Side-chain changes in a minibinder for a thioredoxin domain

A tryptophan in a loop, with its broad indole ring, was the most distinctive residue of the site considered here. The target was a thioredoxin domain-containing protein from Gammaproteobacteria, and the binder was a 66-residue minibinder. All structures and binding effects were model predictions, and experiments might show otherwise.

Target sequence: MFKKWVVILALLTSLPSFAFKEGDTLTDTASAGLSLDPNKLTIVDFFAEWCVSCRHELPEVNSLYQTLDGTGVTVVGVDVDEEVEVGLAFQKELGLEFPVINDPQQSLVNEFKPIGMPALYYIYQGQILKVRFGAINNISQVITEDLAEMGVEL

Starting binder sequence: DRFNFSLEEAKKIYIAVIKKYGDKLPKSELMDIIKNNFVKKAGEEYFKKMGKDFFYYMYERYKKLI

In silico complex, binder last:
Amino acid sequence: MFKKWVVILALLTSLPSFAFKEGDTLTDTASAGLSLDPNKLTIVDFFAEWCVSCRHELPEVNSLYQTLDGTGVTVVGVDVDEEVEVGLAFQKELGLEFPVINDPQQSLVNEFKPIGMPALYYIYQGQILKVRFGAINNISQVITEDLAEMGVEL
Amino acid sequence: DRFNFSLEEAKKIYIAVIKKYGDKLPKSELMDIIKNNFVKKAGEEYFKKMGKDFFYYMYERYKKLI
């Protein structure tokens, strides 16, 4: 009786670099760059001045942010404009009141690798719970529904 | 949202088209070629979620690598 030995070759290949996805844990670099409050679910919103959809959606995100005090939810923006003065002028024009991290060297955007913009990441204790890319109509309602699906009522 | 198309695959498309045609074709024609390849690989839905402005932004980023 000859037992055929089936050698299962485990292909140890370099995986392609992917965007952060739902279920991922932030890298140490991304975690250090964001410095998020571990007691809150943070919606991290990647945007830029050149992003037309961001311009339309950010006022609605800002209005939602103003209702979040005491809920355990917050918003942090990441402005990916390579010229900080362009990003700051854009943020001021829109009257954004949530915290914004300016990322002119692209270090945070290169850690997250979003495949579209705007990009929303729902993060709790360094774990990405949900990701949304691209334009979102009625973004405040969409965020509220996403949070409810996670068991978070506003 | 779940995506089946990696940023490394997207990057390869941009780089290949820019290297092959970058000094021969105007930017508008390069961007059309890149778009058609991206839609063929990733589909129209993923291209719509990427967004036009981000599509042009990524072109400029990858061109700097060449």

Each round altered the working design, meaning the best binder so far, and was judged against it.

Round 1 changed methionine 50 to tyrosine in the binder's third helix and glutamate 60 to lysine in its fourth. The start had no reliable placement on the target, so its contacts were unknown. When the pair was modeled, the complex was destabilized. The variant was also unplaced, leaving no contacts to explain why.

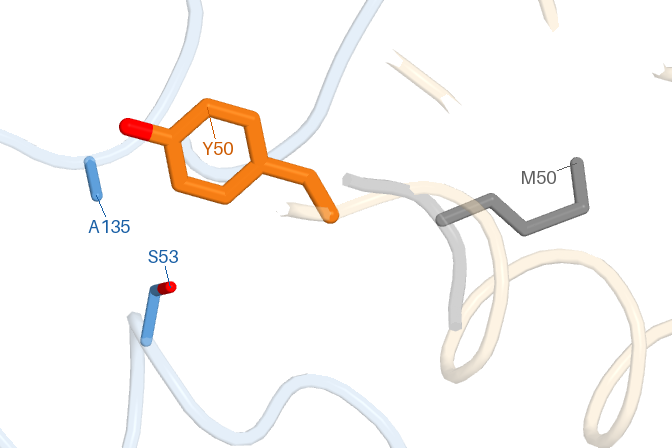
Methionine 50 (gray) to tyrosine (orange) near target Ser53 and Ala135 (blue), with the old binder overlaid on the new pose. Each close-up shows one of several predicted models, with close polar atoms joined by dashes; the description keeps to bonds found in a majority of the models.

Round 2 changed arginine 2 to glutamine in the binder's opening loop, again with no known contacts. Once altered, the binder was expected to grip more tightly, and it became the working design. Gln2 only grazed target Glu22, too little to explain the gain, but the binder now had a credible pose.

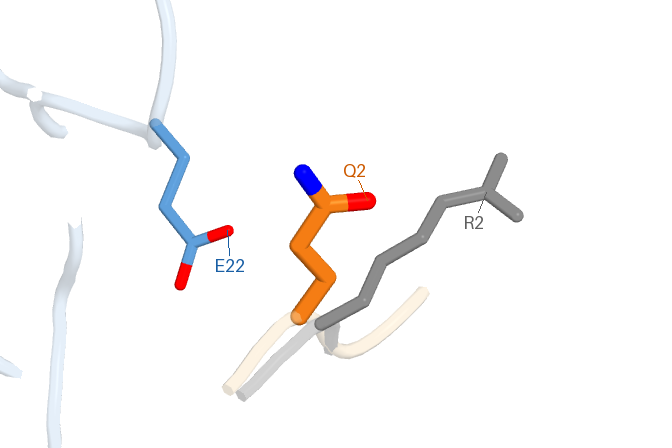
Arginine 2 to glutamine, beside target Glu22.

Round 3 changed phenylalanine 3 to leucine in the same loop, where the ring had rested on target Ile115. Predicted affinity worsened sharply. No dependable pose remained, suggesting that a smaller hydrophobic group could not replace the ring.

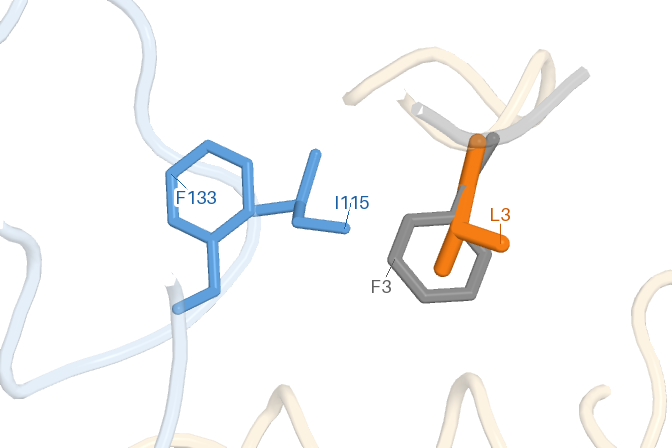
Phenylalanine 3 to leucine, with target Ile115 and Phe133.

Round 4 changed phenylalanine 3 to glutamate, at the same contact with target Ile115. With glutamate, the modeled binder appeared to bind far less tightly. Its placement became uncertain, plausibly because a charge is costly to bury against hydrocarbon.

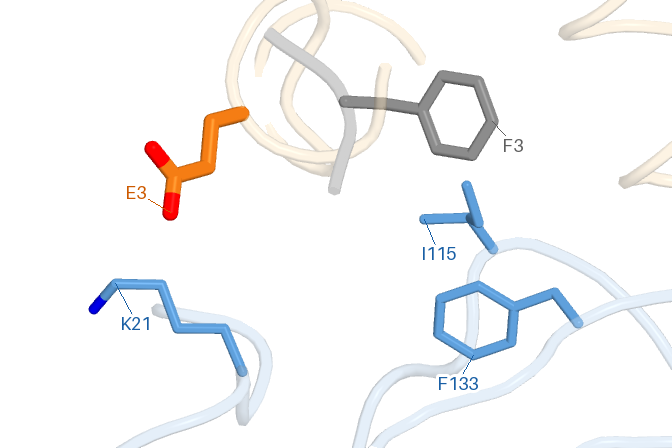
Phenylalanine 3 to glutamate, with target Lys21, Ile115 and Phe133.

Round 5 changed tyrosine 46 to tryptophan in the third helix and aspartate 53 to alanine in the fourth. The tyrosine had touched target Ile115, while the aspartate had met target Trp50 and Val52, hydrogen bonding to the valine's backbone. When both were modeled, the complex was strongly destabilized. Added bulk or the missing bond could have accounted for the unresolved pose.

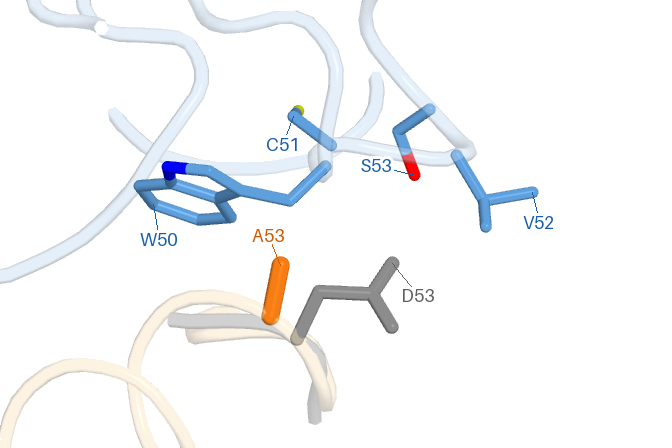
Aspartate 53 to alanine, overlaid on the earlier pose near target Trp50 and Val52.

Round 6 changed methionine 50 to proline. The methionine's backbone had hydrogen bonded to that of target Met117. The binder was then expected to grip far more loosely, and it found no clear placement. Proline lacks an amide hydrogen and restricts the backbone, so it may have distorted this helix.

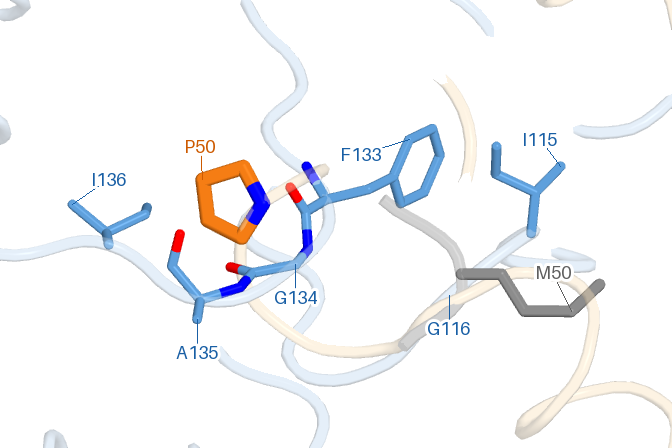
Methionine 50 to proline, overlaid on the earlier pose near target Gly116, Phe133 and Gly134.

Round 7 changed aspartate 1 to threonine. This terminal residue had lain against target Arg132 and Phe133 and hydrogen bonded to target Glu22, Val131 and Phe133. Computed affinity fell steeply, and the pose became unreliable. The carboxylate may have helped hold the chain end beside the target's strand.

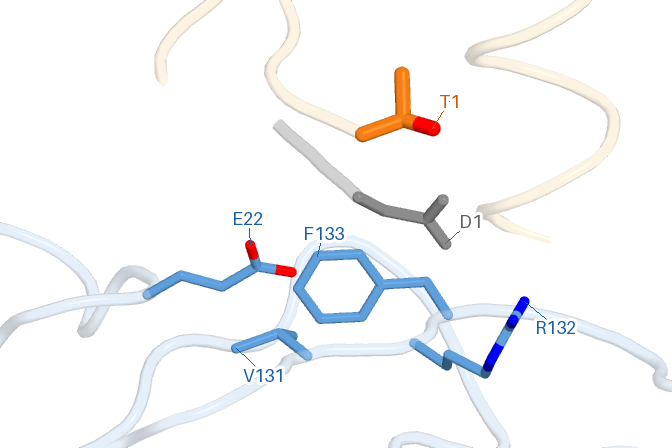
Aspartate 1 to threonine, overlaid on the earlier pose near target Glu22, Val131, Arg132 and Phe133.

Round 8 changed phenylalanine 54 to histidine and tyrosine 57 to leucine, both in the fourth helix. Phe54 had nestled among target Trp50, Ile115, Gly116 and Met117, while Tyr57 had touched target Trp50 and hydrogen bonded to target Glu82 and Gln106. With both changes, modeled binding appeared much weaker. No firm pose emerged, perhaps because two partners of the target's tryptophan were altered together.

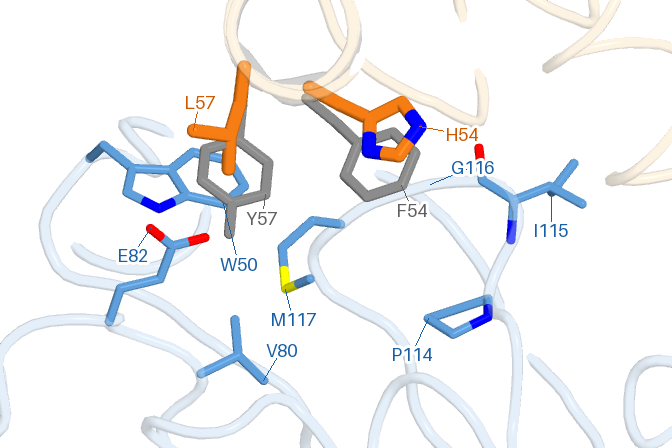
Phenylalanine 54 to histidine and tyrosine 57 to leucine, overlaid on the earlier pose near target Trp50, Glu82 and Ile115.

Round 9 changed phenylalanine 54 to asparagine, between target Trp50 and the Ile115 loop. When this was modeled, the complex was greatly destabilized and its geometry uncertain. A small polar amide probably could not cover this largely nonpolar patch.

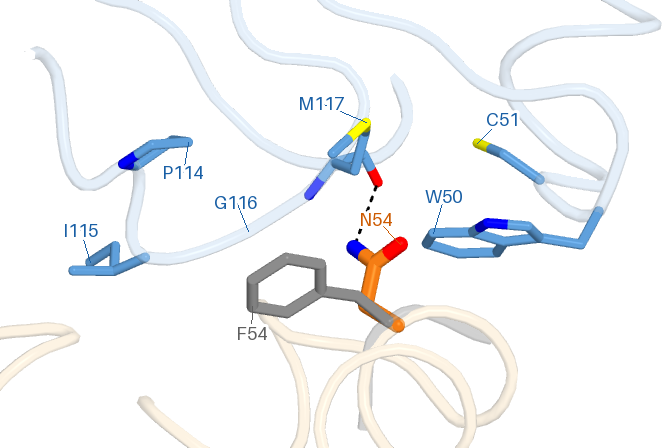
Phenylalanine 54 to asparagine, with target Trp50, Ile115 and Met117.

Round 10 changed phenylalanine 3 to tryptophan and tyrosine 57 to phenylalanine. The former had touched target Ile115, and the latter target Trp50, Glu82 and Gln106. Once both were made, the predicted grip was far looser, with no settled pose. Keeping both positions aromatic was insufficient, though either the larger ring or the missing hydroxyl could have been responsible.

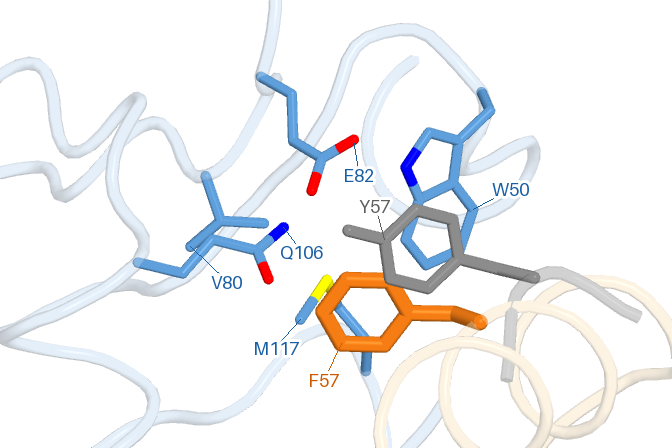
Tyrosine 57 to phenylalanine, with target Trp50, Glu82 and Gln106.

Round 11 changed tyrosine 46 to serine, where the ring had leaned on target Ile115. Predicted affinity worsened greatly. The binder could not be placed reliably, and serine was probably too short to reach the isoleucine.

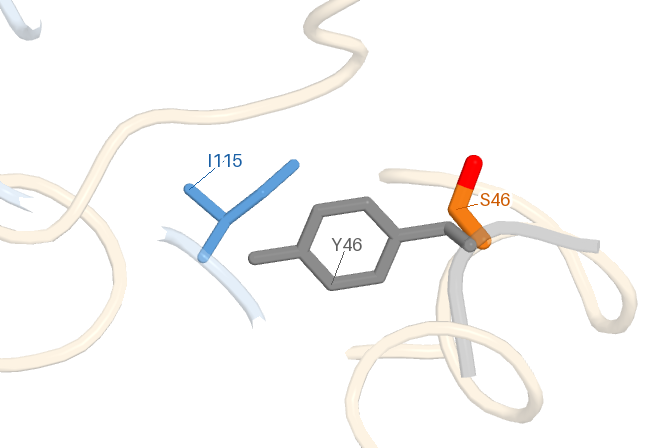
Tyrosine 46 to serine, beside target Ile115.

Round 12 changed tyrosine 57 to leucine alone, at its contacts with target Trp50, Glu82 and Gln106. With leucine, the modeled binder appeared to bind much less tightly and lacked a clear pose. This half of round 8 was therefore damaging by itself, likely because leucine offered neither a flat ring nor a hydrogen-bonding hydroxyl.

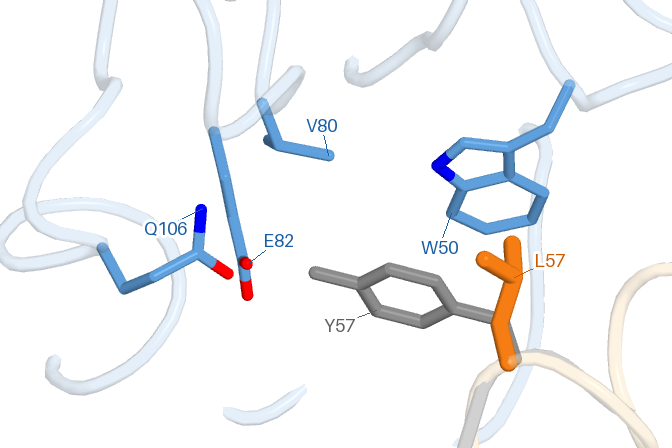
Tyrosine 57 to leucine, overlaid on the earlier pose near target Trp50, Glu82 and Gln106.

Round 13 changed glutamine 2 to tyrosine and arginine 61 to methionine. Gln2 had brushed target Glu22, while Arg61, in the fourth helix, had formed a salt bridge with target Glu82 and a hydrogen bond with target Gln106. In the model, the complex was severely destabilized and poorly defined. Methionine could make neither polar link, although the tyrosine may also have contributed.

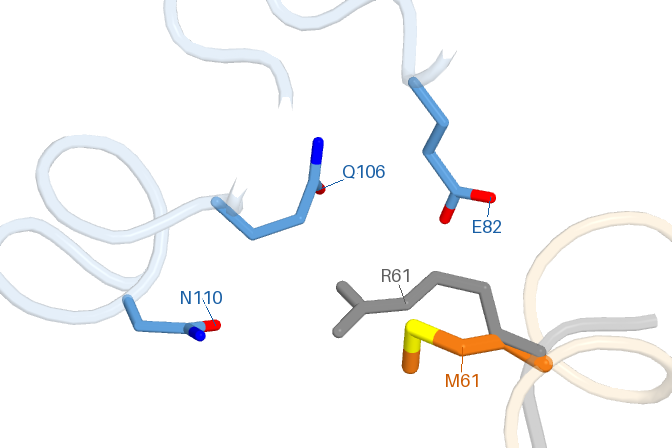
Arginine 61 to methionine, overlaid on the earlier pose near target Glu82, Gln106 and Asn110.

Round 14 changed aspartate 1 to leucine and phenylalanine 54 to lysine. Asp1 had lain along the target's Phe133 strand, and Phe54 between target Trp50 and Ile115. The resulting binder was expected to grip far more loosely. It had no trustworthy pose, possibly reflecting a charge in the nonpolar patch, a lost terminal hydrogen bond, or both.

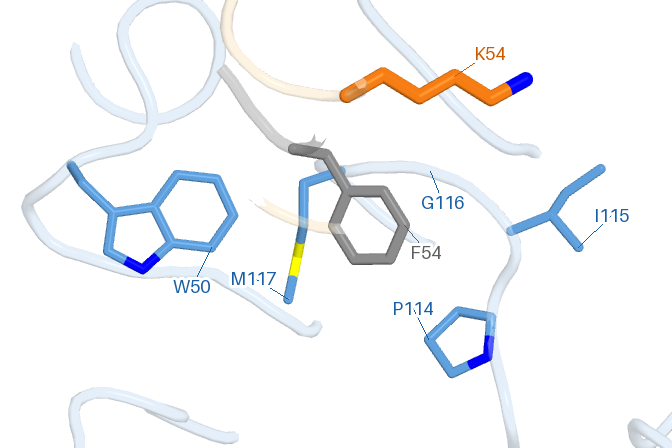
Phenylalanine 54 to lysine, with target Trp50, Ile115 and Met117.

Round 15 changed leucine 7 to phenylalanine in the first helix and arginine 61 to lysine. Leu7 had rested on target Lys113, and Arg61 had engaged target Glu82 and Gln106. Predicted affinity improved greatly, and both changes entered the working design. Phe7 still touched target Lys113, while Lys61 kept the hydrogen bond to target Gln106 without the salt bridge. The ring may have covered the target lysine's hydrocarbon stem better, but neither change was tested alone.

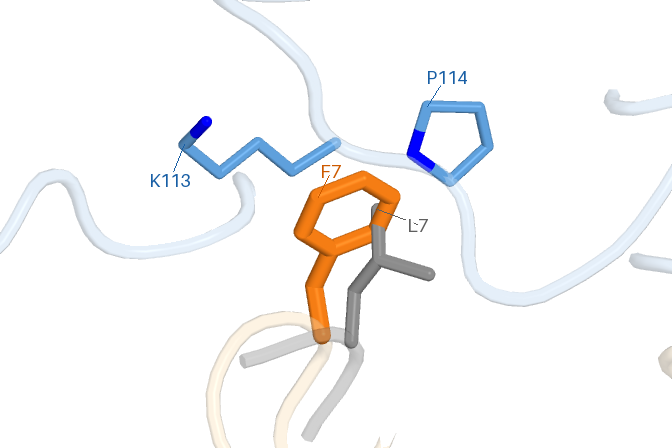
Leucine 7 to phenylalanine, with target Lys113 and Pro114.

Round 16 changed glutamine 2 to tyrosine and methionine 50 to tyrosine. Gln2 had skimmed target Lys21 and Glu22, and Met50 had shared a backbone hydrogen bond with target Met117. With both tyrosines, modeled binding appeared far weaker and the pose was unresolved. Either ring may have been too bulky, and each had appeared in an earlier unfavorable pair.

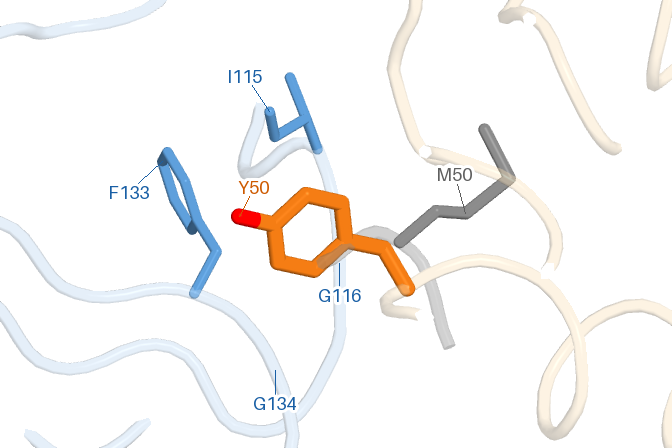
Methionine 50 to tyrosine, with target Gly116, Phe133 and Gly134.

Round 17 changed phenylalanine 5 to valine and phenylalanine 7 to tyrosine. Phe5, in the opening loop, had just reached target Ile115, and Phe7 had lain on target Lys113. When the pair was modeled, the complex was stabilized, and both were carried forward. Val5 remained marginal, whereas Tyr7 spread across target Ala19, Lys113 and Ile115. That wider contact was a plausible cause, though the valine may have helped.

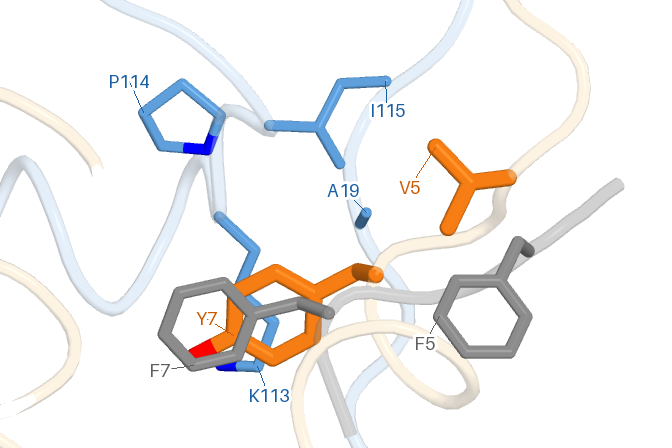
Phenylalanine 7 to tyrosine and phenylalanine 5 to valine, with target Ala19, Lys113 and Ile115.

Round 18 changed tyrosine 7 to alanine and tyrosine 46 to isoleucine. Tyr7 had covered target Ala19, Lys113 and Ile115, while Tyr46 had touched that isoleucine and hydrogen bonded to its backbone. Once both were made, the expected grip was much looser. Ala7 reached only target Lys113, and Ile46 kept its packing without the hydrogen bond. Elsewhere, binder Gln2 lost a bond to target Phe133, and binder Lys49 shifted its backbone bond from target Ala135 to Gly134. New packing, including binder Ser6 on target Phe18, apparently could not compensate.

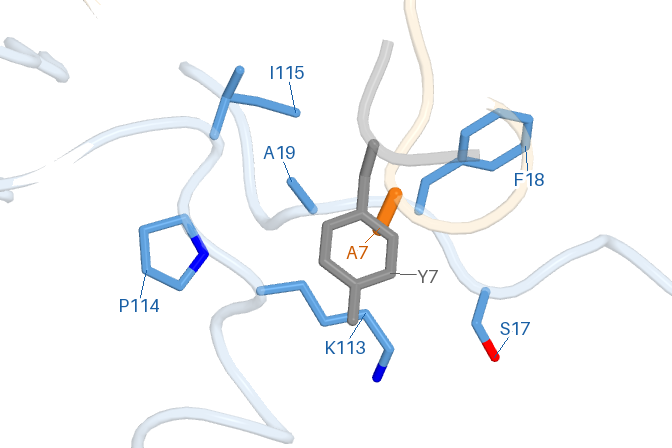
Tyrosine 7 to alanine, with target Ala19, Lys113 and Ile115.

The best design overall was that of round 17, predicted to bind far better than the start. Its net changes were arginine 2 to glutamine, phenylalanine 5 to valine, leucine 7 to tyrosine and arginine 61 to lysine.

Final binder sequence: DQFNVSYEEAKKIYIAVIKKYGDKLPKSELMDIIKNNFVKKAGEEYFKKMGKDFFYYMYEKYKKLI

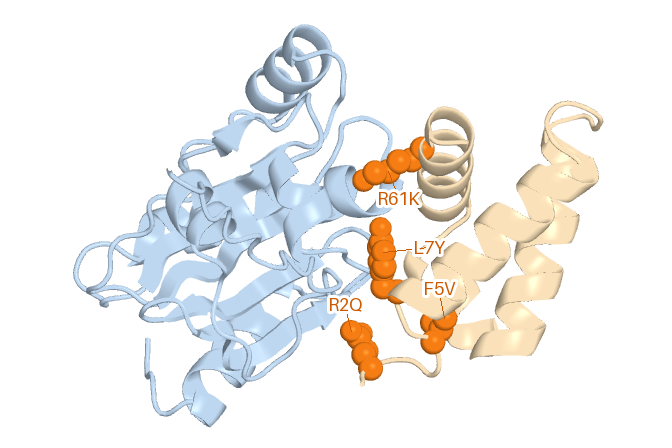
The final complex, with the target pale blue, the binder pale orange and side chains that differ from the start as orange spheres.

The predictions favored an aromatic interface around target Trp50 and Ile115. In the confidently modeled final complex, binder Phe54 bridged the two, while binder Phe3, Tyr7 and Tyr46 gathered around the isoleucine. Binder Asp53 and Tyr57 flanked the tryptophan. Tyrosine seemed to suit positions 46 and 57 because it combined packing with hydrogen bonds, to the backbone of target Ile115 and to target Gln106 respectively.

At the edges, the predictions favored flexible side chains, most of them polar. Binder Gln2, Lys49 and Met50 lined the target's stretch from Phe133 to Ala135. Binder Lys61 now hydrogen bonded to target Asn110, and binder Lys64 supplied a salt bridge to target Glu82.

The clearest things to avoid, each tested alone, were smaller or charged replacements for binder Phe3, smaller nonaromatic residues at positions 46, 54 and 57, proline at 50 and threonine at 1. Tryptophan at 3 or 46 and tyrosine at 2 or 50 were disfavored only in pairs, so the predictions warned against them less firmly.